# Designing a Minibinder Against a DUF4129 Domain, One Change at a Time

The target is a DUF4129 domain-containing protein from Gammaproteobacteria.

Target sequence: MTTWSKHHLNTLAKQGYLVPLHSVDLQQQASRKNQAWQHKLMNQAVSFLTEYDLLFRRLTQLLILQGYDFSNVHPHQTLKKLLLLLETNIYSNAELSHLVECRHNLKYGFMDSPTPQAIALLDELSTRLKQFNA

Starting binder sequence: MSKKAKDIKEYIEEELKGKKVISKEKMKEIVFATDPDNAKFDKKTKSYVFAYDDAEDENDPVVILRYNTKKKLAEVEEKPKKDLKKYLSKI

Every structure shown and every effect on binding described here comes from a prediction model; none of it was measured in a laboratory.

## Step 1: Isoleucine at position 35

What does isoleucine do in place of Asp35, in the loop after the binder's second helix?

Result: this change is expected to hurt binding badly, and the parent stays as it was. Asp35 forms salt bridges with the target's Arg103 and Lys107 and hydrogen bonds to its His76 and Tyr108. With isoleucine, the model finds no placement it trusts. The likely reason is charge: a greasy side chain cannot answer two positive residues.

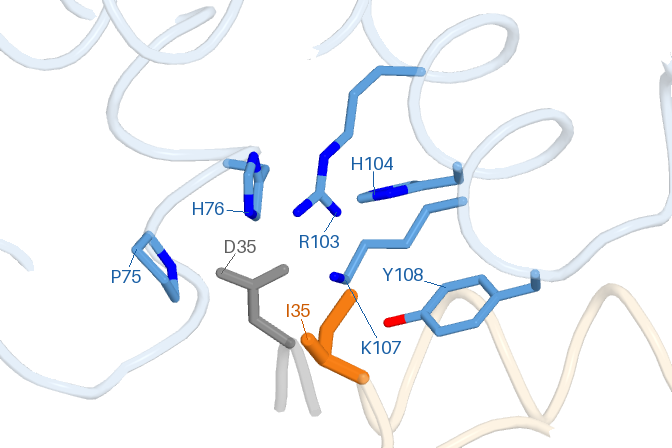
Isoleucine (orange) in place of the binder's Asp35 (gray), with the target's His76, Arg103, Lys107 and Tyr108 in blue. Throughout, dashed lines are the polar contacts of just the one model drawn; the text goes by what most predictions agree on, which may be fewer bonds.

## Step 2: Serine at 11 with isoleucine at 33

What if serine replaces Tyr11, in helix 1, while isoleucine replaces Ala33, near the end of helix 2?

Result: together these are predicted to be strongly harmful, so neither is kept. In the parent, Tyr11 lies against the target's Val73 and His74 and hydrogen-bonds to His74. Ala33 also touches His74, and the two share a backbone hydrogen bond. The changed design has no reliable pose, and the pair alone cannot say which change does the damage.

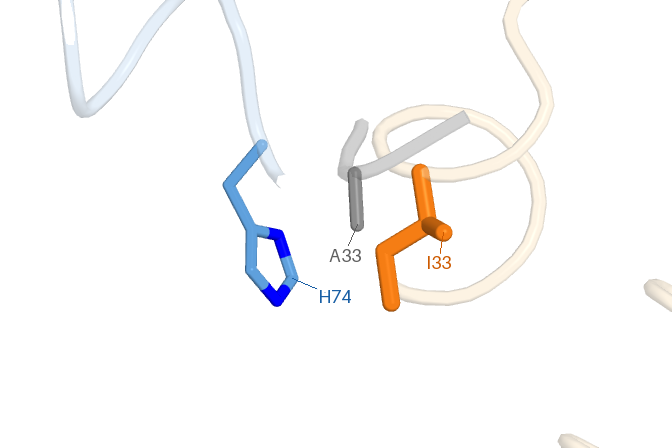
Isoleucine in place of the binder's Ala33, beside the target's His74.

## Step 3: Three changes across helix 2 and strand 2

How does the binder fare with glutamate in place of Lys24, serine in place of Lys28 and tryptophan in place of Phe50?

Result: the trio is expected to hurt, and the parent is unchanged. Ser28 gains a hydrogen bond to the target's His104 but gives up Lys28's packing against Phe110. Trp50 still rests on the target's Tyr108, as Phe50 did. Elsewhere, the binder's Phe32 moves off Tyr108 and Phe110. That lost aromatic contact may explain the drop, though the three changes cannot be separated.

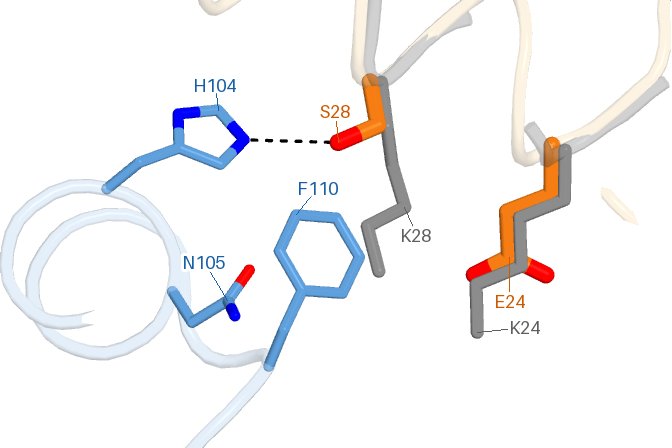
Serine in place of Lys28 and glutamate in place of Lys24, near the target's His104, Asn105 and Phe110.

## Step 4: Proline at 28 with valine at 35

Can the binder take proline in place of Lys28, in helix 2, along with valine in place of Asp35?

Result: the model expects a severe loss, and both changes are dropped. Lys28 packs against the target's Phe110, while Asp35 supplies the charged contacts to Arg103 and Lys107. No dependable pose remains. Valine, like the isoleucine of step 1, carries no charge, which probably contributes; proline's share is unknown.

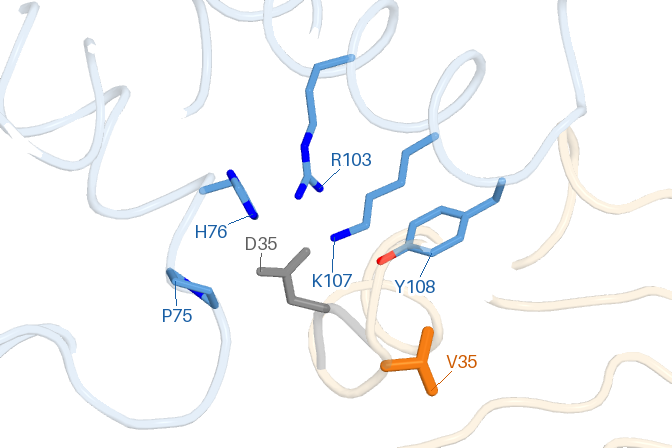
Valine in place of Asp35, laid onto the parent's pose, with the target's His76, Arg103, Lys107 and Tyr108.

## Step 5: Phenylalanine at position 11

Does Tyr11 need its hydroxyl group, or will phenylalanine do in its place?

Result: predicted binding is about the same, and the parent keeps its tyrosine. Phe11 still packs against the target's Val73 and His74, but the hydrogen bond to His74 is gone. The aromatic ring therefore seems to matter more here than the hydroxyl.

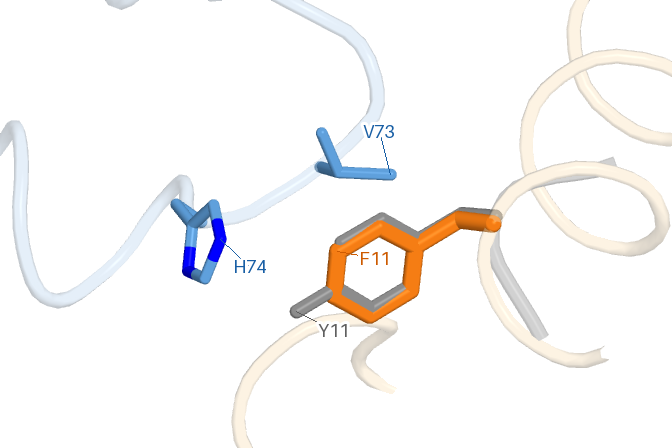
Phenylalanine in place of Tyr11, against the target's Val73 and His74.

## Step 6: Serine at position 4

What follows from serine in place of Lys4, near the start of helix 1?

Result: a large predicted loss, so Lys4 stays. Its long side chain lies against the target's Asn72. With serine, the modelled complex is no longer trustworthy. Serine is probably too short to make the same contact, though one lost contact seems a thin explanation for so large an effect.

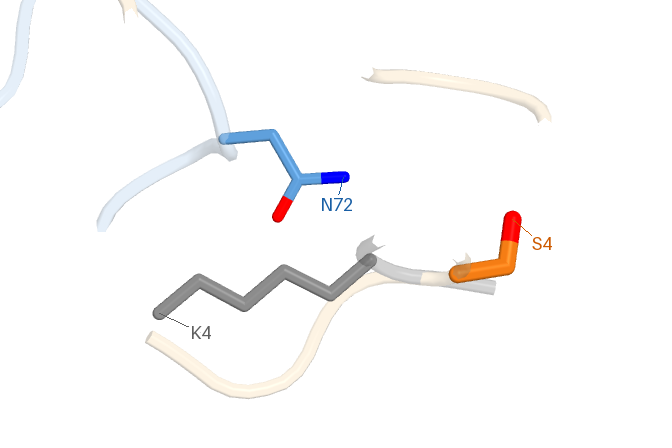
Serine in place of Lys4, near the target's Asn72.

## Step 7: Phenylalanine at position 27

Would phenylalanine in place of Met27, in helix 2, make more of the target's nearby Phe110?

Result: the change is expected to hurt, and Met27 remains. The methionine only grazes Phe110, and the phenylalanine makes no lasting contact with the target at all. So slight a difference does not really explain the decline.

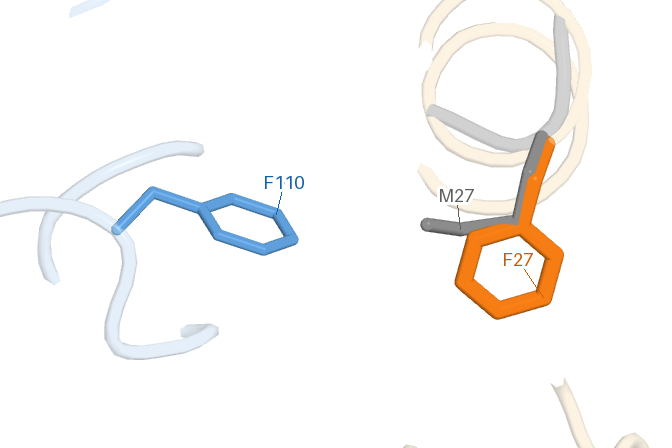
Phenylalanine in place of Met27, near the target's Phe110.

## Step 8: Isoleucine at position 33, alone

What does isoleucine in place of Ala33 do when Tyr11 is left intact?

Result: binding is again predicted to suffer heavily, and Ala33 stays. This single change is enough to cost the model its confident pose, whatever serine at 11 added in step 2. Ala33 sits close to the target's His74, where isoleucine's greasy bulk is probably unwelcome.

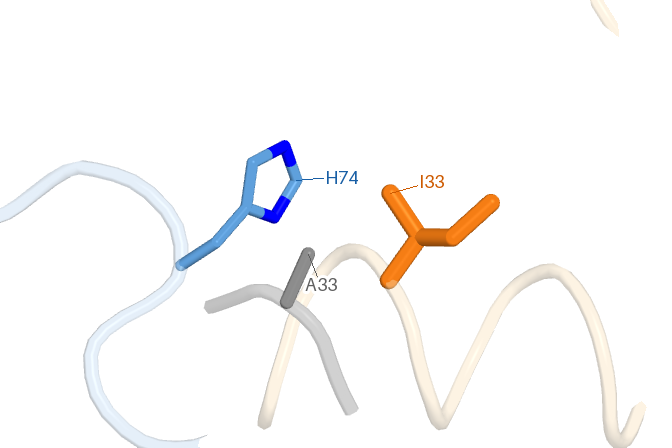
Isoleucine as the only change, in place of Ala33, beside the target's His74.

## Step 9: Asparagine at position 7

Is asparagine, nearly the same size, a fair substitute for Asp7 in helix 1?

Result: it is expected to hurt, and the parent keeps Asp7. The aspartate packs against the target's Asn72 and hydrogen-bonds to it; Asn7 holds no steady contact. The binder's Tyr11 also loses its packing on His74. Because the two side chains are so alike in size, the missing negative charge is the likelier cause.

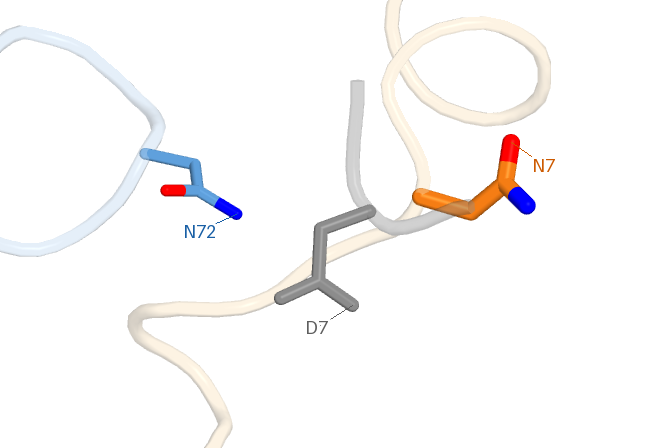
Asparagine in place of Asp7, near the target's Asn72.

## Step 10: Glutamine at position 11

Can glutamine, polar and flexible, stand in for Tyr11?

Result: the prediction is a steep loss, and Tyr11 stays. Glutamine could in principle form hydrogen bonds, yet the model cannot place the binder with confidence. It has no aromatic ring to set against the target's Val73 and His74, which fits the phenylalanine result in step 5.

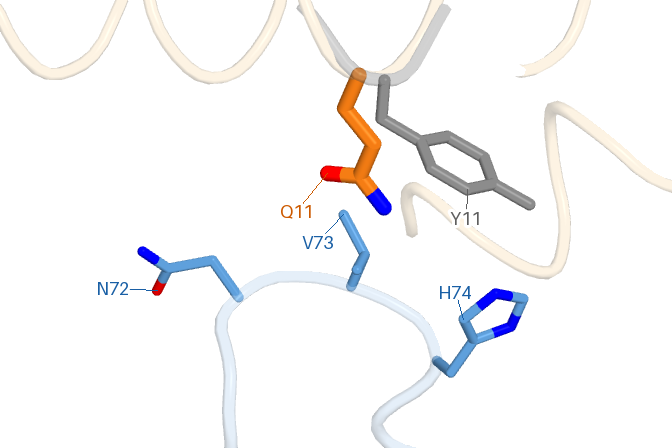
Glutamine in place of Tyr11, laid onto the parent's pose, near the target's Asn72, Val73 and His74.

## Step 11: Methionine at position 11

If polarity is not the answer at position 11, is methionine, greasy but not aromatic, good enough?

Result: no better; binding is expected to fall sharply, and the parent is kept. The pose again becomes unreliable. Methionine can pack, but it lacks a flat ring, so aromaticity itself appears to be what counts beside the target's Val73 and His74.

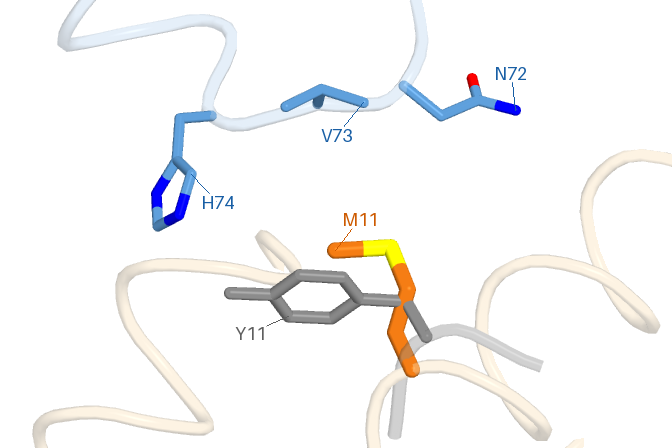
Methionine in place of Tyr11, near the target's Asn72, Val73 and His74.

## Step 12: Glycine at position 8

What happens with glycine in place of Ile8, a helix 1 residue at the edge of the interface?

Result: a large loss is predicted, and Ile8 stays. It does little more than brush the target's Asn72, so its direct contact cannot account for the damage. Glycine is flexible and has no side chain, so it may instead weaken the helix that carries Lys4, Asp7 and Tyr11.

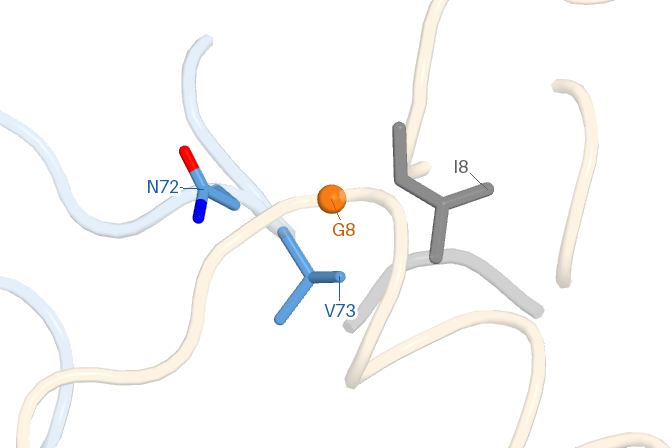
Glycine in place of Ile8, laid onto the parent's pose, near the target's Asn72 and Val73.

## Step 13: Histidine at position 3

Does it matter if histidine takes the place of Lys3, at the start of helix 1?

Result: hardly; predicted binding is about level, and the parent keeps Lys3. Both side chains make only marginal contact with the target's Asn72, so there is little here to gain or lose.

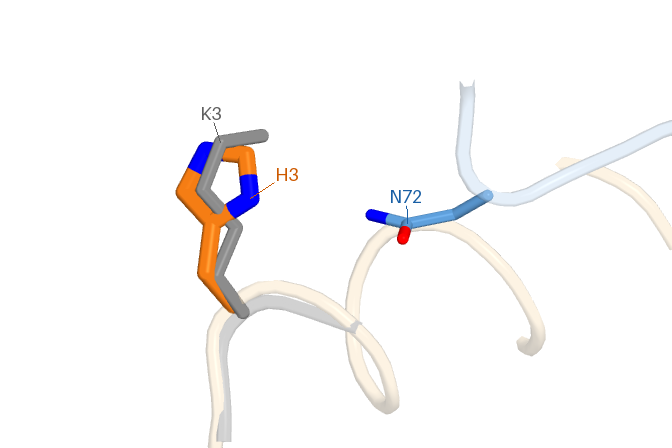
Histidine in place of Lys3, near the target's Asn72.

## Step 14: Glycine at position 81

Can a change far from the interface matter, such as glycine in place of Lys81 in helix 3?

Result: it is expected to help, and Gly81 joins the parent. Neither residue has a steady contact with the target, so the contacts offer no explanation for the gain.

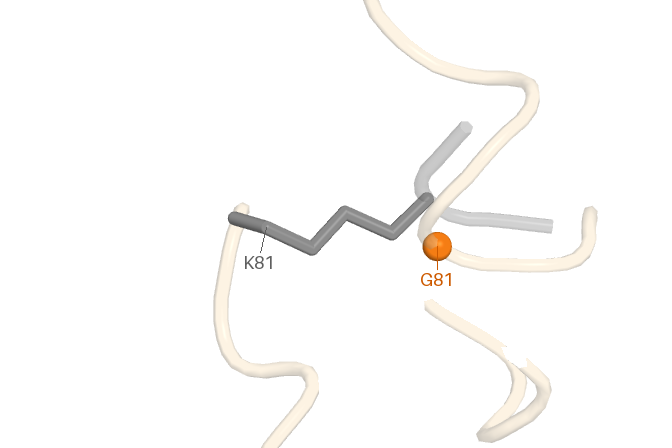
Glycine in place of Lys81, with no target residue close enough to be drawn.

## Step 15: Alanine at 36 with serine at 39

What do alanine in place of Pro36, in the loop, and serine in place of Ala39, in strand 1, do together?

Result: the pair is predicted to improve binding, and both enter the parent. Ala36 keeps its packing on the target's Tyr108 and its backbone hydrogen bonds to Lys107 and Tyr108. Ser39 touches Tyr108 more lightly than Ala39 did, and Asp35 loses a hydrogen bond to Tyr108. Nothing in these contacts accounts for the benefit, nor can it be assigned to either change.

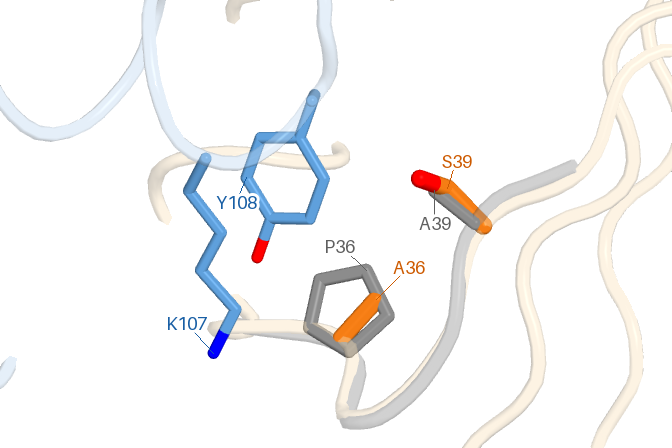
Alanine in place of Pro36 and serine in place of Ala39, near the target's Lys107 and Tyr108.

## Step 16: Phenylalanine at position 39

With serine now at 39, would phenylalanine in place of Ser39 use the target's Tyr108 better?

Result: this is expected to hurt, and Ser39 stays. Phe39 does pack on Tyr108, where serine makes only light contact, yet the prediction worsens. The large ring may be too bulky for this spot.

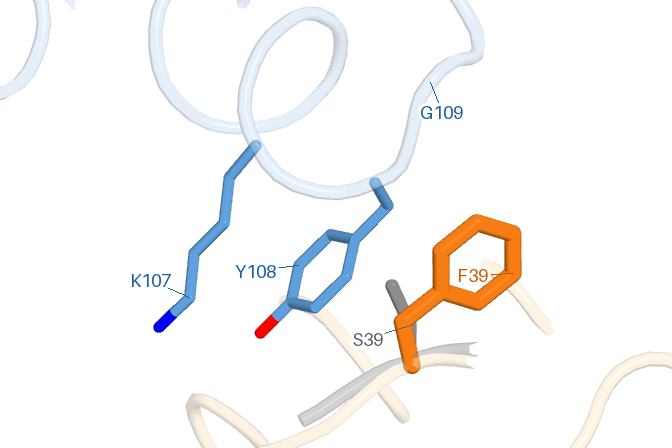
Phenylalanine in place of Ser39, near the target's Lys107, Tyr108 and Gly109.

## Step 17: Three changes from helix 2 into strand 1

How do tyrosine in place of Phe32, glutamate in place of Ala33 and serine in place of Asp37 behave as a set?

Result: the set is expected to help, and all three changes are carried forward. Tyr32 still packs on the target's His104 and Tyr108, gives up Phe110, and gains a hydrogen bond to Asn105. Glu33 keeps the backbone hydrogen bond with His74 and adds hydrogen bonds to His74 and Gln77. Ser37 forms a backbone hydrogen bond to Lys107. The added polar contacts plausibly suit this polar patch, but no single change can claim the gain.

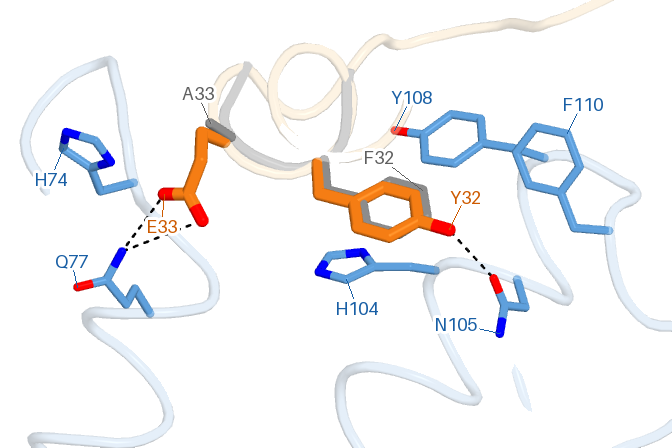
Tyrosine in place of Phe32 and glutamate in place of Ala33, near the target's His74, Gln77, His104 and Asn105.

## Step 18: Phenylalanine at 24 with glycine at 33

What if phenylalanine replaces Lys24, in helix 2, and glycine replaces the new Glu33?

Result: the two together are predicted to weaken binding, so the parent keeps Lys24 and Glu33. Phe24 packs on the target's Phe110, just as Lys24 does. Gly33 retains only the backbone hydrogen bond with His74, losing the others to His74 and Gln77. That loss is a reasonable suspect, although the changes were not tried separately.

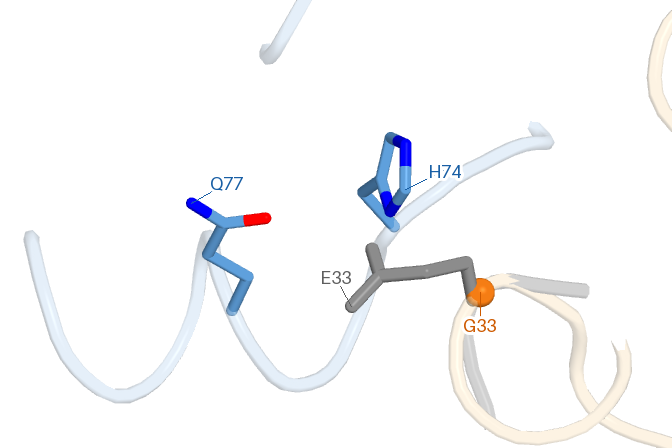
Glycine in place of Glu33, near the target's His74 and Gln77.

## The final design

The best design is the parent left after step 17. It differs from the start by Tyr32, Glu33, Ala36, Ser37, Ser39 and Gly81, and is predicted to bind far better, through an interface the model places with confidence.

Final binder sequence: MSKKAKDIKEYIEEELKGKKVISKEKMKEIVYETDASNSKFDKKTKSYVFAYDDAEDENDPVVILRYNTKKKLAEVEEKPGKDLKKYLSKI

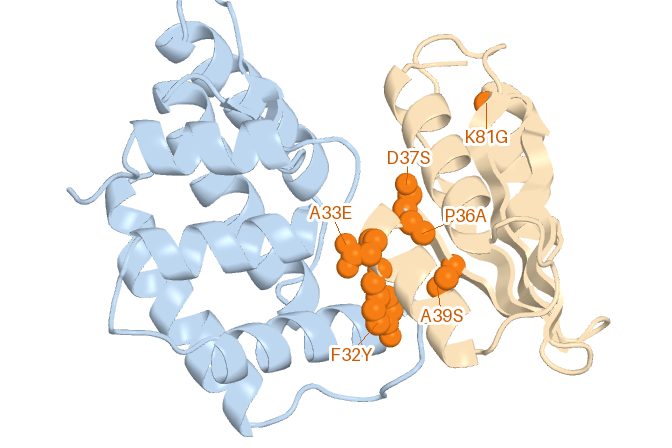
The whole final complex, target in pale blue and binder in pale orange, with the side chains that differ from the start as orange spheres.

## What this target wants from a binder

The predictions favor a first helix that meets the target's Asn72, Val73 and His74 with three distinct side chains: a long lysine at 4, a negatively charged aspartate at 7 and an aromatic ring at 11. Tyrosine and phenylalanine do about equally well at 11, while glutamine and methionine fail badly in the model. Ile8 is also best kept, even though it hardly touches the target.

At position 35, the predictions favor aspartate, facing the positively charged Arg103 and Lys107. Isoleucine alone is very damaging there, and valine did no better in a pair.

Position 33, beside His74 and Gln77, accepts alanine or glutamate but not isoleucine. Glutamate looks promising, with the caution that it arrived alongside two other changes. Position 39, near Tyr108, seems to prefer a small residue: phenylalanine adds contact there and still makes the prediction worse.

Around Tyr108 and Phe110, the final model relies on Val31, Tyr32, Tyr48 and Phe50, with Lys24 and Lys28 also packing on Phe110. These positions were changed only in groups or not at all, so their individual needs remain uncertain.

What to avoid, then, is greasy residues where the target offers charge or polarity, and extra bulk added only to gain contact.